Mutations in a Minibinder for a Winged Helix-Turn-Helix Transcriptional Regulator

The target is a winged helix-turn-helix transcriptional regulator from Bacteroidales bacterium, and the sequence used here may be one domain of it.

Target sequence: MNACSCIYSMKEIMEVEVNKEKLERAAYVLKALSHETRLCVLIHLAENKEKSVSDLMKEVGCEQSLLSHHLTDLRAKGILKSRREGQRNLYSINNEQVIPLIECLLNYCK

Starting binder sequence: NSIKEKIFEEMKKEYEKKKSKMSKKQRKIFEQILEYVKEAIEEGEDEDTIKAYGLLFALLLEAPGSPFLLSLVVN

Computed backbone of the complex, before any changes:
Amino acid sequence: MNACSCIYSMKEIMEVEVNKEKLERAAYVLKALSHETRLCVLIHLAENKEKSVSDLMKEVGCEQSLLSHHLTDLRAKGILKSRREGQRNLYSINNEQVIPLIECLLNYCK
Amino acid sequence: NSIKEKIFEEMKKEYEKKKSKMSKKQRKIFEQILEYVKEAIEEGEDEDTIKAYGLLFALLLEAPGSPFLLSLVVN
């Protein structure tokens, strides 16, 4: 087999449109968000840039220990990020691929 | 007749309902996603992950020409 034959074979493969890694990442994010409390948290964070745990408790109506569990897990999965401000942690959306998915979910549910 | 198979069959049904209004490029993308999900099921991917693929597919089907949504899954 010569170089010309290899080039023709590569041409037949070049038209793959779907990126497997991107597809897997999008599904991973949606899997992590398949929970009513988590979706509610993300809706509020999408509307406001950063919120403390206490602010989110008021808006979500969720016990602090349960909310902290969700926030910690979402942070570990790279969906949320946090920064310390005094004695508080402020949470925000890690904005790479998550915001388009959240916006799509919000529009789908309307 | 597992839950995973039911999800996959529903994905195919929803795609078939909208296929005629899609461009050739859009159909290729959705069909490639269906192939990937079928492979994931055969490889033993867990049920919650297959549910997530089903949701992602449904979202993409709501706006099949959206460059925003397509950028989530294409090169």

Every structure and every binding effect described here is the output of computation; none has been measured in a laboratory.

The first mutant carries E62L, in helix 3 of the binder, and is a poorer predicted binder than the starting design. In the starting design E62 lies against Y108 of the target, and L62 still does. The mutation therefore keeps the contact but exchanges a charged side chain for a greasy one, and the loss of polarity beside the tyrosine is a possible reason for the result. A new contact between binder residue L72 and target residue Q97 does not make up for it. The starting design remains the best design so far.

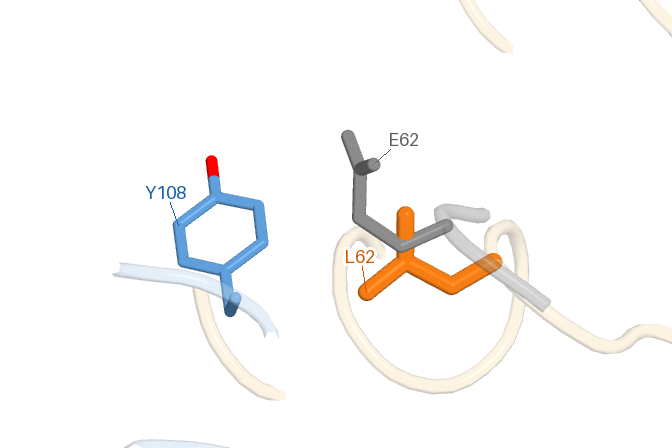
Close-up of E62L beside target residue Y108, with the old side chain in gray, the new one in orange and the target in blue. The close-ups each come from a single predicted structure, whose polar contacts are dashed; only those that persist from model to model count as bonds in the text.

The next mutant combines L59M and E62Q, both in helix 3, and its predicted binding is improved. Residue 59 sits among L30, C104, L105 and Y108 of the target, and M59 touches the same four residues as L59 did. Q62 likewise keeps the contact with Y108. The list of contacts thus does not explain the gain. Q62 removes a negative charge while staying polar, which may help, but the two mutations are made together and neither can be given the credit. Both are carried forward, and this mutant becomes the best design so far.

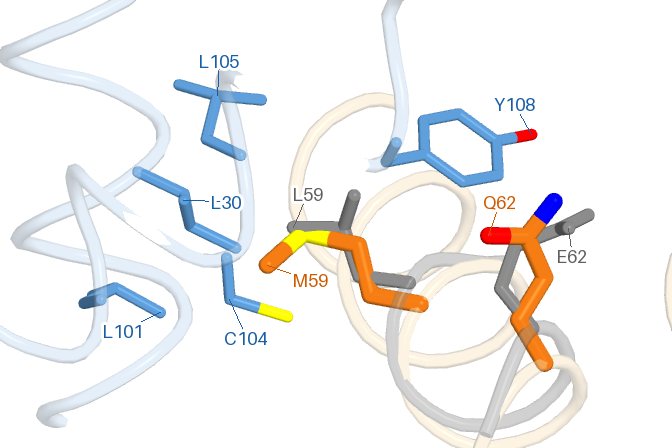
Close-up of L59M and E62Q with target residues L30, L101, C104, L105 and Y108.

L72I, in helix 4, leaves predicted binding essentially unchanged. L72 packs on Q97 of the target, whereas I72 turns to P100 and L101. Leucine and isoleucine are equally greasy and nearly equal in size, so it is reasonable that one set of contacts substitutes for the other at little cost or benefit. The mutation is not carried forward.

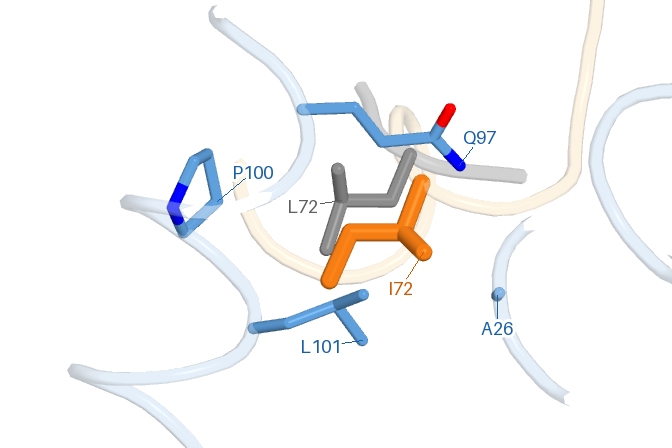
Close-up of L72I with target residues A26, Q97, P100 and L101.

A58G, in helix 3, has a positive predicted effect. A58 packs on target residue Y108, and G58, which has no side chain beyond a hydrogen, hardly meets it. Several contacts elsewhere also fade: L55 with L30, L56 with A26, and V73 with L23, the binder residue being named first in each pair. In return, F68 in helix 4 of the binder now packs on Q97, L101 and C104 of the target. A plausible reading is that the smaller residue at 58 leaves room for the large aromatic ring of F68 to settle against the target. Glycine often loosens a helix, so the gain is not one to expect from general rules. Since A58G is the only mutation here, the improvement belongs to it. It joins L59M and E62Q in the best design so far.

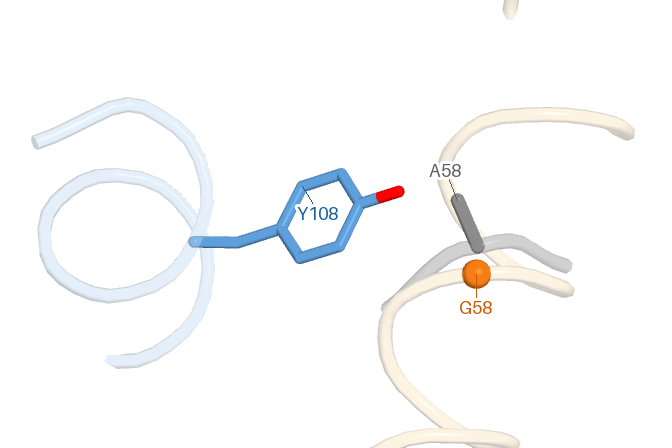
Close-up of A58G with target residue Y108.

K24P in helix 2 and V73I in helix 4 are made together, and the mutant is computed to bind about as well as the best design so far. Neither K24 nor P24 has a steady contact with the target. At position 73 the backbone hydrogen bond with the backbone of target residue N19 survives, and the larger I73 also packs on L23. Other contacts appear as well: binder K28 forms a salt bridge with E15, binder E39 forms one with K20, and binder V74 packs on V16. Why these additions bring no predicted gain is not clear from the contacts. Neither mutation is kept.

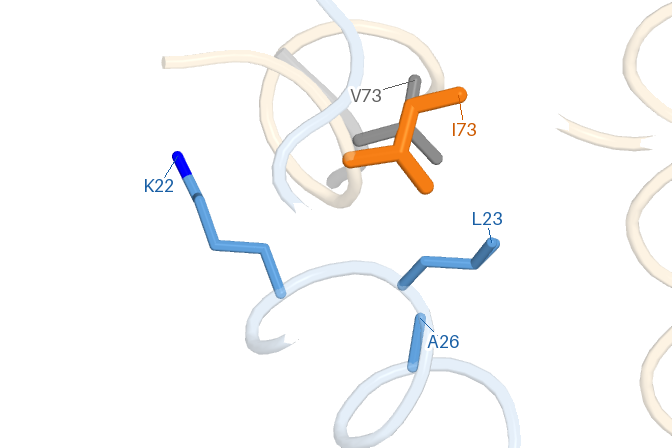
Close-up of V73I with target residues K22, L23 and A26.

The mutant with K28E in helix 2 and L69M in helix 4 is less likely to bind, by the model. K28 makes a hydrogen bond to the backbone of target residue E15 and packs on E17; E28 has no steady contact with the target. A negative side chain near two glutamates is expected to be repelled, which may account for at least part of the loss. M69 still packs on C104, as L69 does, but F68 gives up its contacts with Q97, L101 and C104. With two mutations present, the share of each remains open. The best design so far stands.

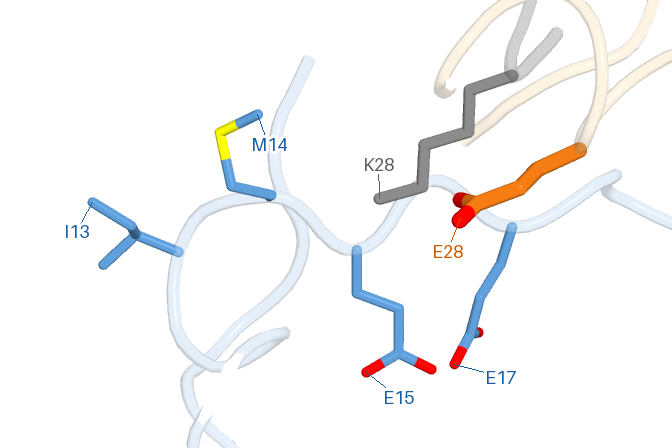
Close-up of K28E with target residues I13, M14, E15 and E17.

K28R changes the same helix 2 position on its own, and predicted binding is about the same as before. R28, like E28, lacks a steady contact with the target, so the hydrogen bond to E15 and the packing on E17 are lost here too. Those contacts therefore seem to matter little by themselves. What arginine shares with lysine is its positive charge, and that may be what suits this acidic part of the target. K28 is retained.

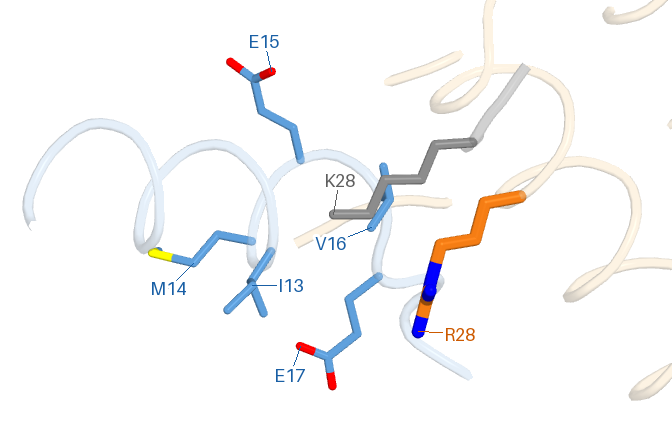
Close-up of K28R with target residues I13, M14, E15, V16 and E17.

L56Q in helix 3 and F68L in helix 4 together make a far poorer predicted binder. L56 packs on target residue L30; Q56 does so as well and adds a hydrogen bond to the backbone of L23. At the other position F68 packs on Q97, P100, L101 and C104, while L68 only grazes C104. The lost aromatic surface is a likely contributor to the large drop, though a polar side chain at 56, against a greasy target residue, may also be unfavorable. This mutant alone cannot separate the two. Both mutations are dropped.

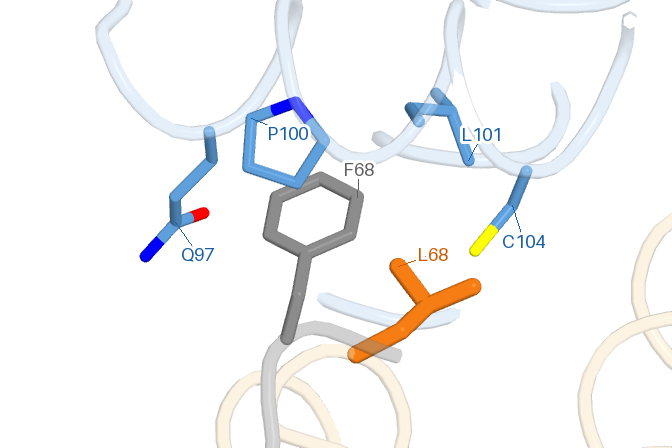
Close-up of F68L with target residues Q97, P100, L101 and C104.

Q62L in helix 3 and L69F in helix 4 give a mutant whose predicted binding is reduced. L62 keeps the contact with target residue Y108 but, as with E62L earlier, a greasy side chain replaces a polar one. L69 packs on C104 of the target, and F69 has no steady contact at all, perhaps because the bulkier ring does not fit there. New contacts from L55 to L30 and from L56 to A26 do not rescue the mutant. The two mutations cannot be weighed separately, and the best design so far is unchanged.

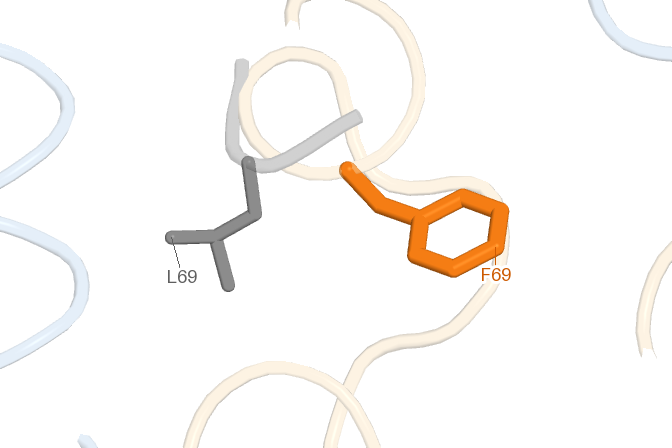
Close-up of L69F, with the old binder laid onto the new pose; no target residue is close enough to be drawn.

I33L in helix 2 and F68V in helix 4 are together computed to be unfavorable. L33 packs on target residues V18 and L23 exactly as I33 does. V68, by contrast, makes only slight contact with P100 and C104, where F68 packs firmly on Q97, P100, L101 and C104. Valine is much smaller than phenylalanine and cannot cover the same surface, which is a likely reason for the loss. Contacts from I29 to V18 and from M59 to L30 disappear too. Neither mutation is carried forward.

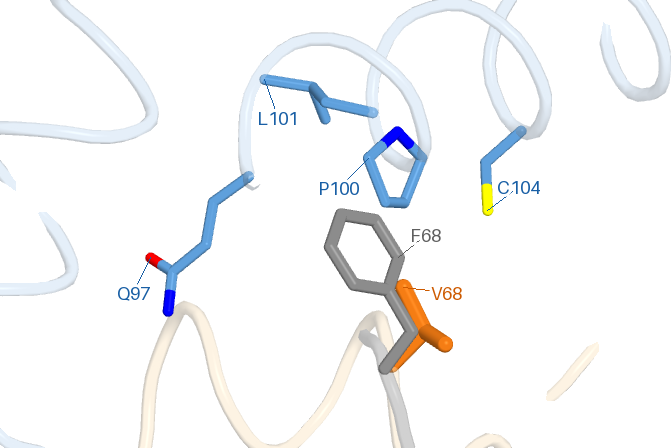
Close-up of F68V with target residues Q97, P100, L101 and C104.

L56I in helix 3 and V74I in the loop at the end of the binder make no clear difference to predicted binding. I56 reaches more of the target than L56, touching L23, A26 and A27 as well as L30. I74 behaves as V74 does, packing on E17 and using its backbone for a hydrogen bond to K22. Both mutations swap one greasy side chain for another, which fits the small effect, although the extra contacts of I56 might have promised more. The best design so far keeps L56 and V74.

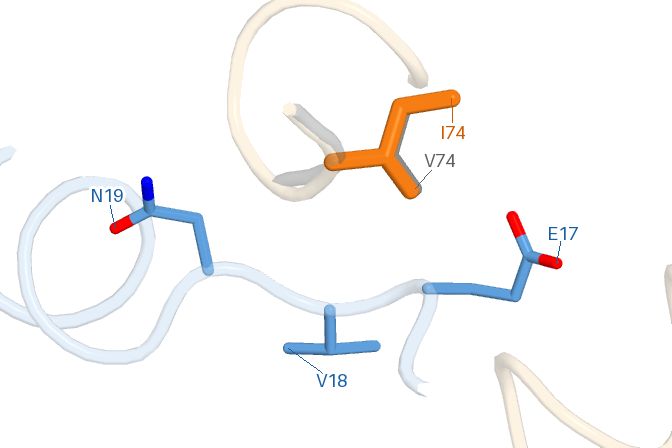
Close-up of V74I with target residues E17, V18 and N19.

M59L in helix 3 is paired with A63N in the loop that follows, and the result is a poorer predicted binder. L59 holds on to C104, L105 and Y108 of the target but loses the contact with L30 that M59 makes. Neither A63 nor N63 steadily touches the target. The longer side chain of methionine may serve better among these greasy residues, yet A63N could also contribute in a way the contacts do not show. M59 and A63 both stay.

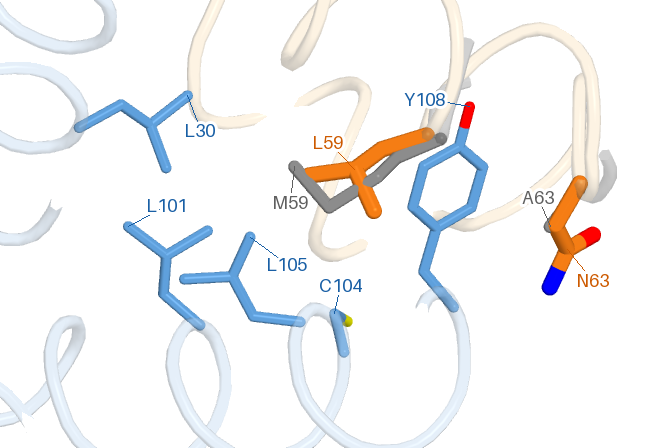
Close-up of M59L and A63N with target residues L30, L101, C104, L105 and Y108.

K24P, now made alone in helix 2, is predicted to bind about as well as the best design so far. Position 24 has no steady contact with the target before or after the change, which agrees with the small effect. The only difference at the interface is that V74 of the binder also packs on V16. Proline usually disturbs a helix, but no penalty appears in this prediction. The mutation is not adopted.

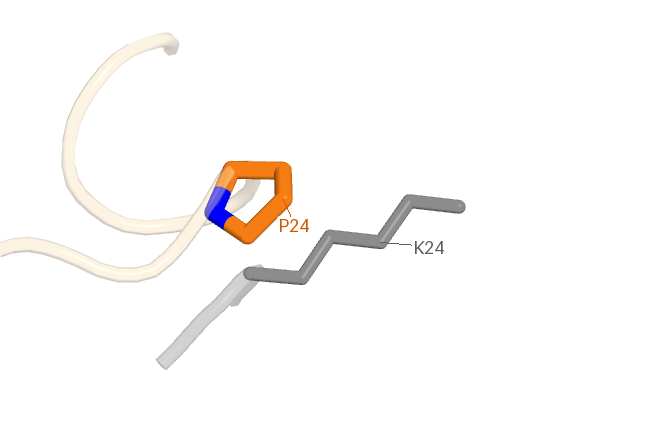
Close-up of K24P; no target residue is close enough to be drawn.

I33L, also made alone in helix 2, has almost no predicted effect. L33 packs on target residues V18 and L23 just as I33 does, and only the neighboring contact of I29 with V18 is lost. The two side chains are alike in size and greasiness, so the tolerance is unsurprising. The result also bears on the earlier pair of I33L and F68V: as I33L costs little by itself, most of that predicted loss probably comes from F68V. I33 remains in the best design so far.

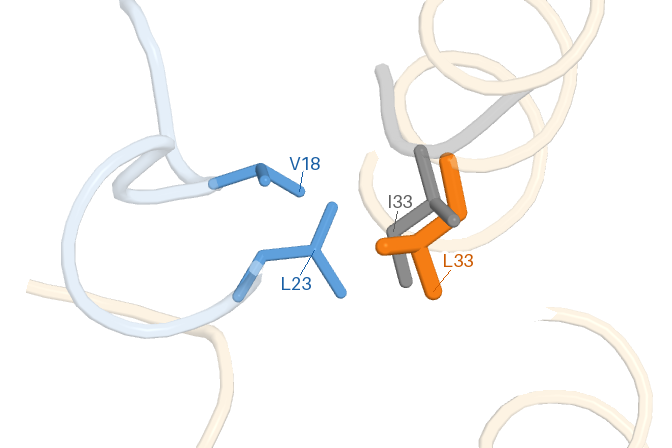
Close-up of I33L with target residues V18 and L23.

G58A and Q62A, both in helix 3, together have a negative predicted effect. A58 regains its packing on target residue Y108, and A62 still touches that tyrosine. L56 also recovers A26, and V73 recovers L23. Against this, F68 loses Q97 and L101, which supports the idea that a small residue at 58 helps the aromatic ring find its place. Q62A removes a polar side chain at the same time, so the loss cannot be assigned to one mutation. G58 and Q62 are kept.

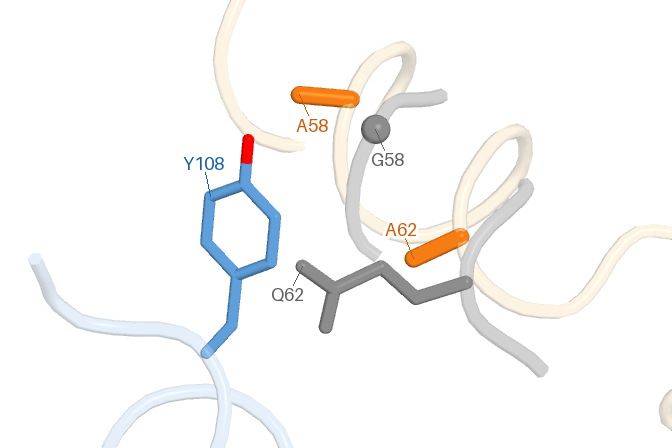
Close-up of Q62A and G58A with target residue Y108.

A52Y and M59I, both in helix 3, yield a mutant that is much less likely to bind, by the model. A52 packs on A27, L30 and K31 of the target. Y52 packs on L30, K31 and S34 and adds a hydrogen bond to S34, but the contacts of binder residues D46, D48 and T49 with K31 all vanish, including a salt bridge and a hydrogen bond. The bulk of tyrosine probably disturbs this cluster. I59 touches the same four target residues as M59, so its part in the loss is uncertain. Contacts gained by Y53, L56 and L72 do not compensate. Neither mutation is accepted.

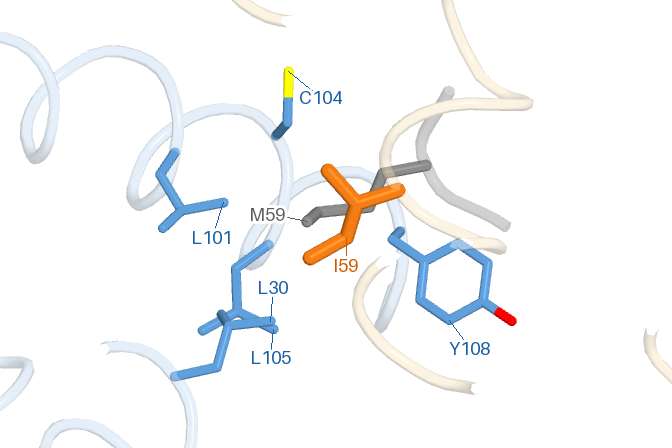
Close-up of M59I with target residues L30, L101, C104, L105 and Y108.

The best design overall is therefore the starting sequence with A58G, L59M and E62Q, and it is computed to be a far better binder than the starting design.

Final binder sequence: NSIKEKIFEEMKKEYEKKKSKMSKKQRKIFEQILEYVKEAIEEGEDEDTIKAYGLLFGMLLQAPGSPFLLSLVVN

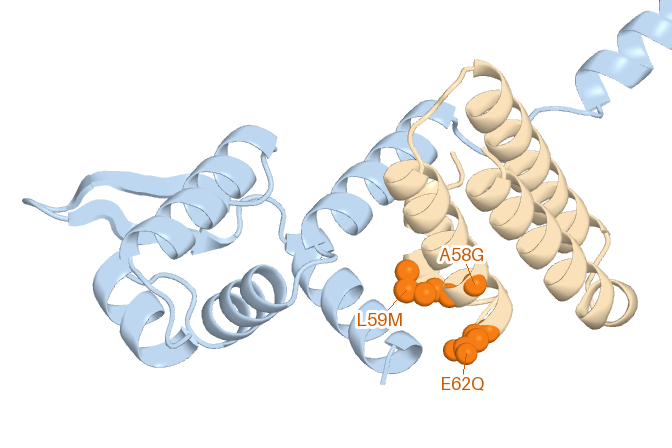
The whole final complex, with the target in pale blue, the binder in pale orange and the side chains that differ from the starting design as orange spheres.

Taken together, the predictions favor a binder that offers this target a mostly greasy surface with polar or charged groups at a few set places. In helix 3, L55, L56 and M59 cover the target's L30, C104, L105 and Y108. Methionine is favored at 59, though leucine and isoleucine were each tested there only alongside another change. Position 56 accepts isoleucine as well as leucine, while glutamine is doubtful. Glycine is favored at 58, where alanine does worse. Beside Y108, glutamine is the preferred residue at 62: leucine is unfavorable there, and alanine appears to be, though it was tried only in a pair. Position 52 seems to need a small residue that leaves K31 free to meet D46, D48 and T49, three polar partners that were never themselves changed.

In helix 4, the predictions favor a large aromatic side chain at 68, against Q97, P100, L101 and C104; both smaller greasy replacements accompany losses. Leucine suits 69, where phenylalanine loses contact with C104. In helix 2, I29, I33 and Y36 pack on V18, with I33 and Y36 also reaching L23, and either isoleucine or leucine serves at 33. Position 28 is best kept positive near E15 and E17, since lysine and arginine are about equal and glutamate accompanies a loss. At the end of the chain, the backbones of S71, V73, V74 and N75 form hydrogen bonds with the target's E17, N19 and K22, and greasy swaps at 73 and 74 change little. The main things to avoid, by these predictions, are shrinking the aromatic residue at 68, crowding position 52, and placing a greasy side chain at 62 or a negative one at 28. A longer list of contacts is not by itself a sign of better predicted binding, as several of these mutants gain contacts without improving.